# Designing a nanobody against a RelE/ParE family toxin

The target is a type II toxin-antitoxin system RelE/ParE family toxin from Roseospira navarrensis.

Target sequence: MRGRGRSRRSPVAESALRWASPALKALKAMPNPVRETVSFALVQARMGLTHLKAKPMKGLGPGVFEVALTHKGDAYRLIYTTRVEGVVFVAHCFVKKSTSGIKTPKHIIDAAEQRLKNF

Starting nanobody (VHH), numbered sequentially along the chain: EVQLVESGGGLVQAGGSLRLSCAASGRTYSIYYVGWFRQAPGKERTFVARINWIIRTTYYADSVKGRFTISRDNAKNTVYLQMNSLKPEDTAIYYCAALRPNFSGGYTIYWGQGTQVTVSS

The predicted pose of the binder on its target:
């Protein structure tokens, strides 16, 4: 690296995947196919890649993504951020019942926002 | 880049047990699966077991279900294959493999050097 650049490369350690405790608990309760896809998306995020089903959540600031998955009629969501270099932080993981087929509920967004401030 | 080092192979009597280890180093944050494969003399390499690096879900080949257990140490980048009720048919070189996601949704595979398991009758 030339010494005049402002960019820095930070190593990514094993503990770079961080979880809000309720998000990890929720993921452990999900069906295995959902958990497998979530884990794939998170490994991609740790590599600086973005899963095909991950979309930016612009209302929560830059570097925040939502992964939307469907399994047996239920919608599953994962909210994570890469805004801190070298860290992937999972702020929320939840099931959205099929009867509420619109945007992520406000209380979920608020919970994710609070966790994003405190990690 | 991920490096894998297998250990724990050896000679064992039929009905016995062995525990293989696969120590991962390098960019281990990029690992999606770690698996064990085996290659008997004159045969193609075949799947034995895999574990998801993060969520620890497991899959086994039918030929080893109930006898082999794959697991991961929480504090170390090490995956184990506990092999019980070993049969002469389990004789093979056992290879550890790490599967890393690539840009297009497929995998890059990193292989270890292999460890010999010999089960005598």
């Amino acid at each position: 690296m030339r010494g005049r650049g402002r960019s820095r490369r930070s190593p990514v350690a094993e503990s770079a995947l961080r979880w809000a405790s309720p998000a990890l608990k929720a993921l452990k309760a999900m069906p295995n196919p959902v958990r497998e896809t979530v884990s794939f998306a998170l490994v991609q995020a740790r590599m600086g890649l973005t899963h095909l089903k991950a979309k930016p959540m612009k209302g929560l600031g830059p570097g925040v993504f939502e992964v939307a998955l469907t399994h047996k009629g239920d919608a599953y969501r994962l909210i994570y951020t890469t805004r801190v270099e070298g860290v992937v932080f999972v702020a929320h993981c939840f099931v959205k019942k099929s009867t509420s087929g619109i945007k992520t509920p406000k209380h979920i967004i608020d919970a994710a926002e609070q966790r994003l401030k405190n990690f | 880049e991920v490096q894998l080092v297998e250990s724990g192979g050896g000679l064992v009597q039929a009905g016995g047990s062995l525990r293989l280890s696969c120590a991962a180093s390098g960019r281990t944050y990029s690992i999606y699966y770690v698996g064990w494969f085996r290659q008997a003399p004159g045969k193609e390499r075949t799947f034995v077991a895999r574990i998801n690096w993060i969520i620890r879900t497991t899959y086994y080949a039918d030929s080893v279900k109930g006898r082999f257990t794959i697991s991961r140490d929480n504090a170390k980048n090490t995956v184990y294959l506990q092999m019980n009720s070993l049969k002469p048919e389990d004789t093979a070189i056992y290879y550890c493999a790490a599967l890393r996601p690539n840009f297009s949704g497929g995998y890059t595979i990193y292989w270890g050097q292999g460890t010999q398991v010999t089960v005598s009758s």

All structures and binding outcomes here are computed, and none has been checked by experiment.

## The three CDRs and the target's helical face

Round 1 changes the binder's Pro101 to Val, in CDR3. Following this substitution, the nanobody is predicted to bind far more weakly than the starting design. The proline nestles against the target's Phe40, Val43, Gln44 and Met47, while the valine variant cannot be placed reliably. Valine is also hydrophobic, so the ring's shape or its restraint on the backbone is probably what matters.

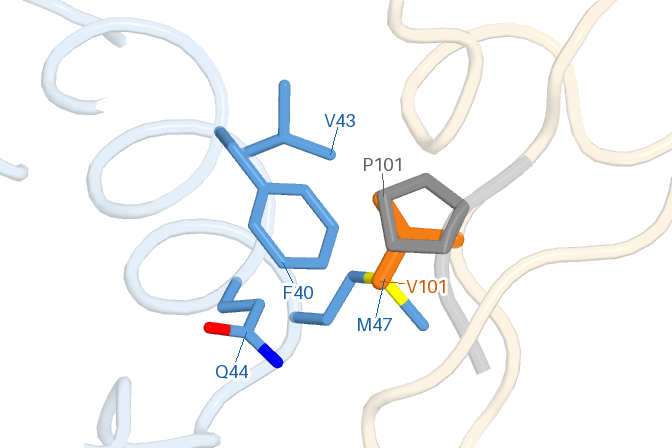
Pro101 to Val beside target Phe40, Val43, Gln44 and Met47, with the old side chain gray, the new one orange and target residues blue. Here and below, any dashes link polar atoms that lie close in one sampled model; some don't hold up in repeat predictions, and the text doesn't count them.

Round 2 tries Ile54 to Thr in CDR2. The predicted affinity trails far behind that of the starting design. Isoleucine touches the target's Leu17, on a strand, and Val43, on the helix, but threonine yields no dependable complex. A shorter side chain carrying a hydroxyl likely suits this greasy patch poorly.

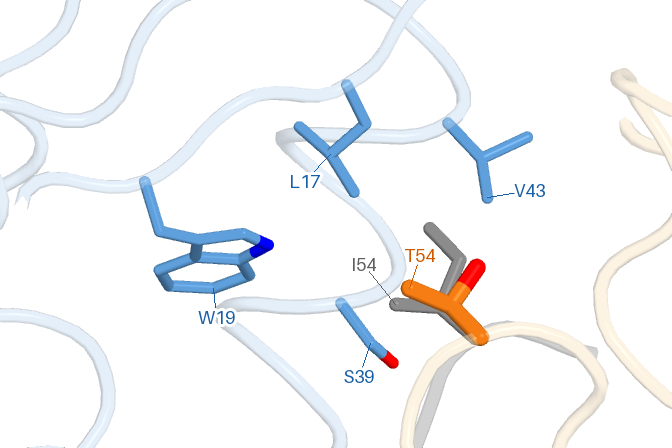
Ile54 to Thr, with target Leu17, Trp19, Ser39 and Val43.

Round 3 takes Ser30 to Phe in CDR1, and the variant's computed affinity drops sharply. The small serine lies against the target's Met47. With phenylalanine the binding mode becomes uncertain, possibly because there is no room for a ring.

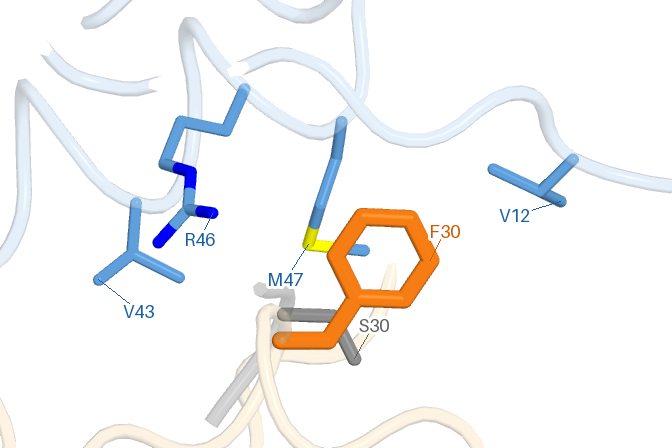
Ser30 to Phe, with target Val12, Val43, Arg46 and Met47.

Round 4 tests Tyr107 to Phe in CDR3. Computationally, this binder compares very unfavorably with the starting design. Tyrosine rests on the target's Phe40, and the variant has no well-defined placement. Only a hydroxyl is removed, and it makes no evident hydrogen bond to the target, so the contacts do not explain the loss.

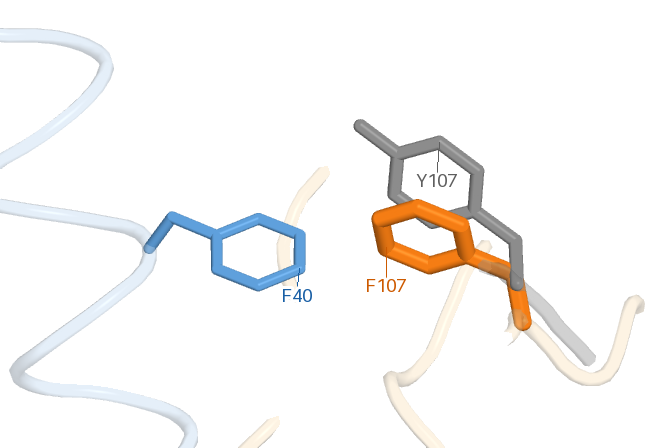
Tyr107 to Phe near target Phe40, with the variant laid onto the earlier design's pose.

Round 5 changes Pro101 to Ala, which is predicted to destabilize the complex, though less severely than valine. Again no trustworthy arrangement replaces the proline's fit against target Phe40, Val43, Gln44 and Met47. Since both a smaller and a branched side chain fall short, proline's rigidity may be what holds the loop in shape.

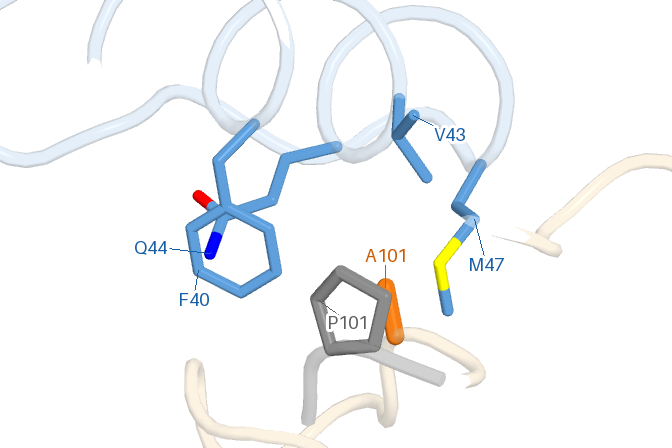
Pro101 to Ala, with target Phe40, Val43, Gln44 and Met47.

## The middle of CDR3 and the CDR1 loop

Round 6 swaps Phe103 to Ser in CDR3. Compared with the starting design, the binder shows a gain in predicted affinity and becomes the best design so far. Serine keeps the phenylalanine's contact with the target's Leu49, and the binder's Asn102 gains a backbone hydrogen bond with target Gln44. Shedding the bulky ring may let the loop settle against the helix.

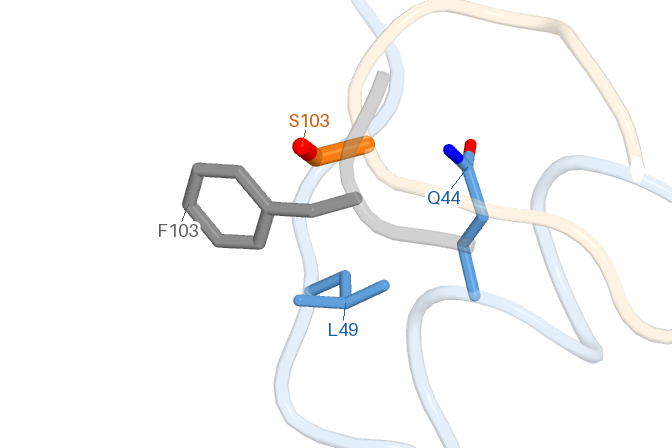
Phe103 to Ser, with target Gln44 and Leu49.

Round 7, now with Ser103 in place, changes Tyr29 to Lys in CDR1. Following this substitution, the modelled binding is weaker. Tyrosine covers the target's Pro11, Arg46 and Met47, whereas lysine lies along Glu14 and Arg46 and forms backbone hydrogen bonds with them. The binder's Arg27 and Ser30 also engage Glu14, but its Arg100 lets go of Met47. The new polar contacts apparently do not make up for the lost ring, and Tyr29 stays.

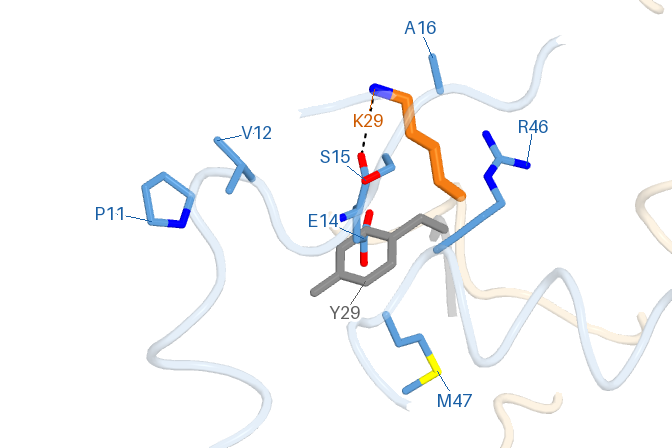
Tyr29 to Lys, with target residues including Pro11, Glu14, Arg46 and Met47.

Round 8 takes Ser103 to Gly. The expected affinity falls well short of that of the best design so far. Serine touches target Leu49, while the glycine variant finds no reliable position. Less bulk is therefore not the whole story at 103, and glycine may leave the loop too flexible.

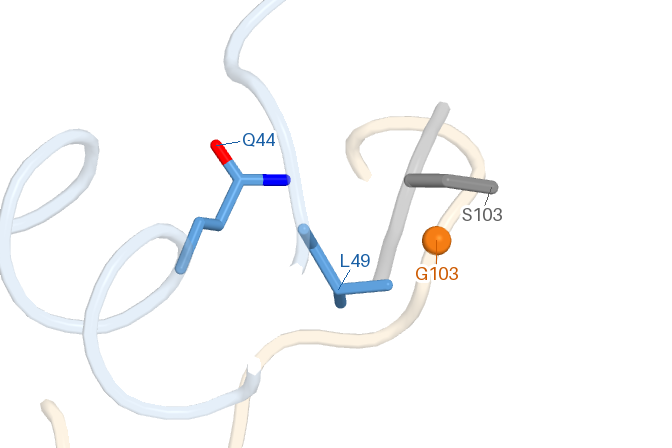
Ser103 to Gly, with target Gln44 and Leu49.

Round 9 combines Tyr32 to Pro with Tyr33 to Asp in CDR1, and the variant's predicted affinity decreases steeply. Both tyrosines hydrogen-bond to the target's Glu36, and Tyr32 also reaches that residue's backbone and leans on Ser39 and Phe40. The variant cannot be docked convincingly. Proline cannot donate those bonds and aspartate could repel the glutamate, but their separate effects are unknown.

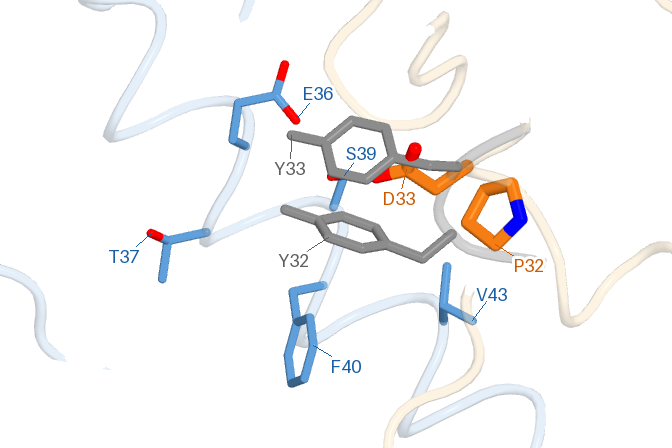
Tyr32 to Pro and Tyr33 to Asp near target Glu36, Ser39 and Phe40, with the variant laid onto the earlier design's pose.

## CDR2 and the flanks of the site

Round 10 changes Trp53 to His in CDR2. Computationally, this binder fares far worse than the best design so far. The tryptophan has no persistent contact with the target, yet replacing it leaves the complex ill-defined. The contacts offer no explanation, though the large ring might support the binder's own loops.

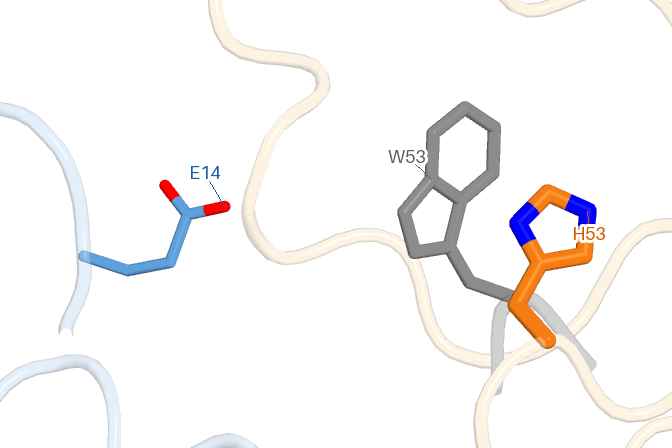
Trp53 to His, with target Glu14.

Round 11 revisits Ile54 to Thr, this time alongside Ser103. The substitution is predicted to destabilize the complex greatly. As before, isoleucine touches target Leu17 and Val43, and threonine gives no credible placement. The repeat strengthens the inference that this spot needs a sizeable nonpolar side chain.

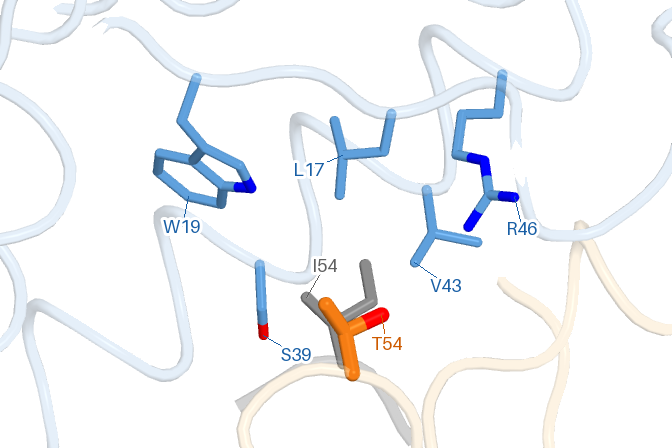
Ile54 to Thr near target Leu17, Ser39 and Val43, with the variant laid onto the earlier design's pose.

Round 12 pairs Trp53 to Phe with Tyr107 to Phe. Against the best design so far, the binder shows a large loss of predicted affinity. Trp53 has no lasting target contact, Tyr107 sits against target Phe40, and the variant's position is unresolved. Tyr107 to Phe was already very costly alone, so this says little about phenylalanine at 53.

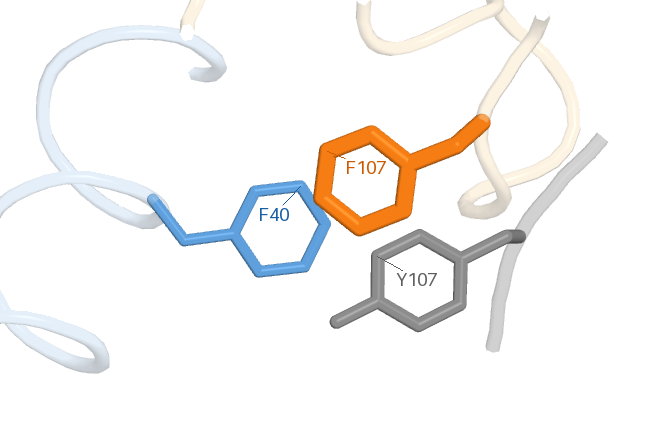
Tyr107 to Phe, with target Phe40.

Round 13 makes Thr28 to Ala in CDR1 and Gly105 to Tyr in CDR3. Following these substitutions, the nanobody is expected to bind more weakly. Thr28 only grazes the target's Glu14, and alanine holds no contact. Gly105 brushes target Phe40, while the tyrosine reaches Leu52.

The binder's Tyr29 and Ser104 gain backbone hydrogen bonds with target Arg46 and Gln44, respectively, but Asn102 loses its bond with Gln44 and Ser103 leaves Leu49. That rearrangement of CDR3 may be the cost, although neither substitution is tested alone.

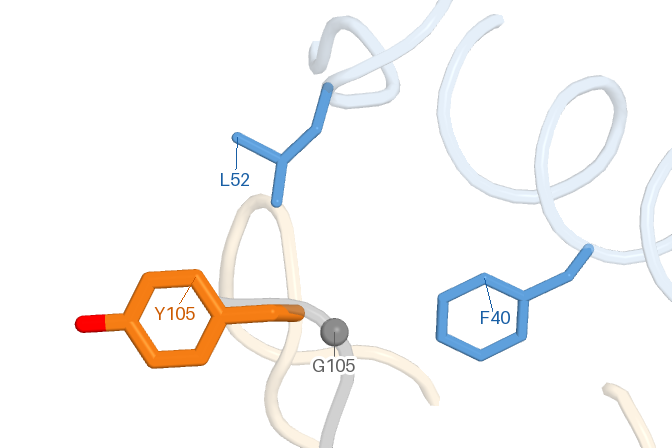
Gly105 to Tyr, with target Phe40 and Leu52.

Round 14 tries Ile54 to Leu. The predicted affinity exceeds that of the best design so far, so Leu54 joins Ser103. Leucine keeps the contact with target Leu17 and trades Val43 for Ser39. It matches isoleucine in size and nonpolar character but branches farther from the backbone, which plausibly fits better between strand and helix.

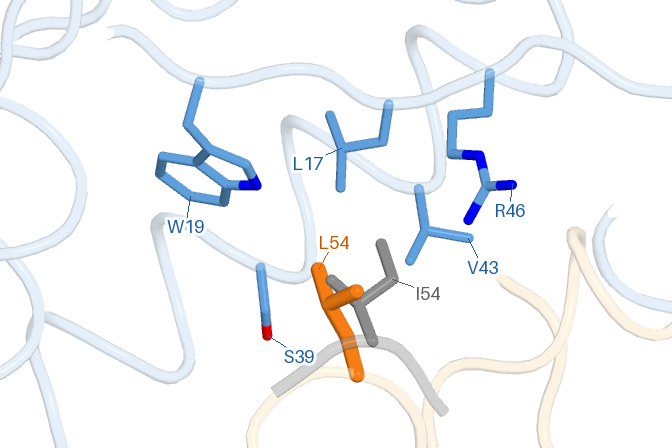
Ile54 to Leu, with target residues including Leu17, Ser39 and Val43.

Round 15 combines Leu54 to Val with Thr57 to Phe, both in CDR2, and the variant's computed affinity decreases. Valine still touches target Ser39 but no longer reaches Leu17. Phenylalanine gives up the threonine's hydrogen bond to Glu36 and lies against the target's Lys28 and Arg35.

The binder also shifts: its Arg50 forms a salt bridge with target Glu36, its Tyr59 meets Asn32, and its Ile55 slips off Glu36. Either the shorter reach at 54 or the missing hydroxyl at 57 could be responsible. Leu54 and Thr57 stay.

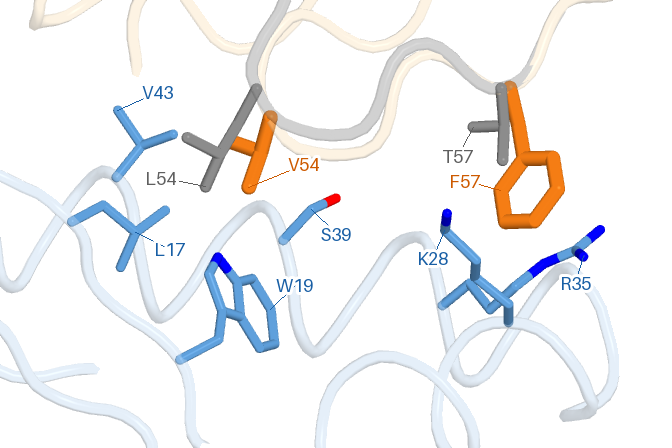
Leu54 to Val and Thr57 to Phe near target Leu17, Lys28, Arg35 and Ser39, with the old binder laid onto the new pose.

## Around the target's Arg46 and Met47

Round 16 changes Tyr29 to Phe. Computationally, this binder is comparable to the best design so far, which keeps its tyrosine. Phenylalanine preserves the contacts with target Glu14, Arg46 and Met47 and adds Ala13, while the binder's Pro101 loses touch with Met47. Taken with the lysine result, this suggests the ring matters more than its hydroxyl.

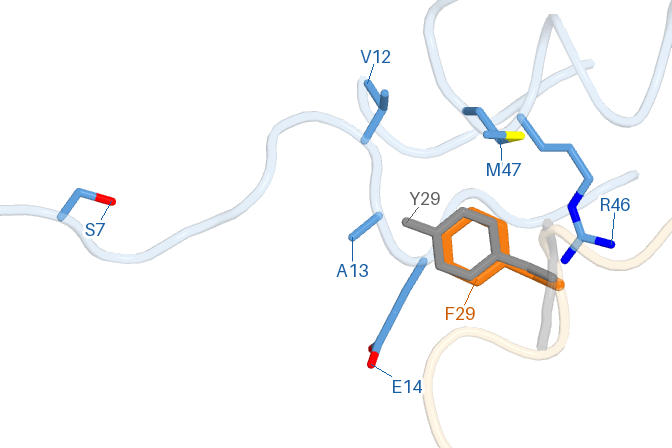
Tyr29 to Phe, with target residues including Ala13, Glu14, Arg46 and Met47.

Round 17 pairs Ser30 to Thr in CDR1 with Arg100 to His in CDR3. Together they are predicted to stabilize the complex, and both are kept. Threonine holds the serine's contact with target Met47, whereas histidine has no steady contact where arginine touched that same methionine. The binder's Tyr29 also leaves Met47, and its Ser103 leaves target Leu49.

These losses do not explain the gain. Threonine's extra methyl may fit where a phenyl ring does not, but neither substitution can be credited alone.

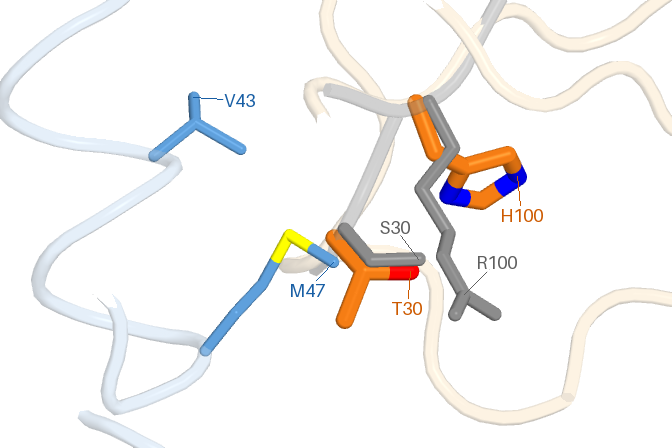
Ser30 to Thr and Arg100 to His, with target Val43 and Met47.

## The interface as a whole

The best design overall carries Ser30 to Thr, Ile54 to Leu, Arg100 to His and Phe103 to Ser. It is predicted to bind far better than the starting nanobody, and its interface is modelled with confidence.

Final sequence: EVQLVESGGGLVQAGGSLRLSCAASGRTYTIYYVGWFRQAPGKERTFVARINWLIRTTYYADSVKGRFTISRDNAKNTVYLQMNSLKPEDTAIYYCAALHPNSSGGYTIYWGQGTQVTVSS

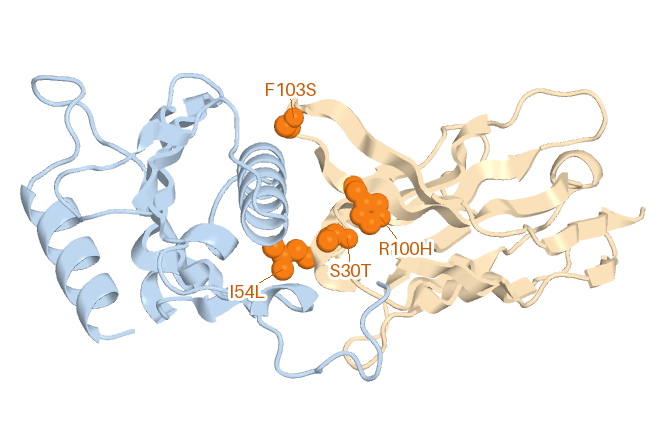
The final complex, with the target pale blue, the binder pale orange and the side chains that differ from the start as orange spheres.

The predictions favor a binder that surrounds the target's Glu36 with hydrogen-bond donors, here Tyr32, Tyr33, Asn52 and Thr57, with Ile55 lying against target Arg35 and Glu36. Along the same helix, they favor Pro101 against target Phe40, Val43, Gln44 and Met47, Tyr107 on Phe40, and a CDR3 shape that lets Asn102 make its backbone hydrogen bond with Gln44.

At the edges, the preferred binder residues are leucine at 54 to reach target Leu17, an aromatic ring at 29 near target Glu14 and Arg46, a small side chain at 30 beside target Met47, and serine at 103. Histidine at 100 is supported only together with Thr30.

The predictions argue against replacing the binder's Pro101, removing Tyr107's hydroxyl, or changing Tyr32 and Tyr33 together to proline and aspartate. They also disfavor threonine at 54, lysine at 29, phenylalanine at 30 and glycine at 103. Trp53 appears worth keeping too, even though it makes no steady contact with the target.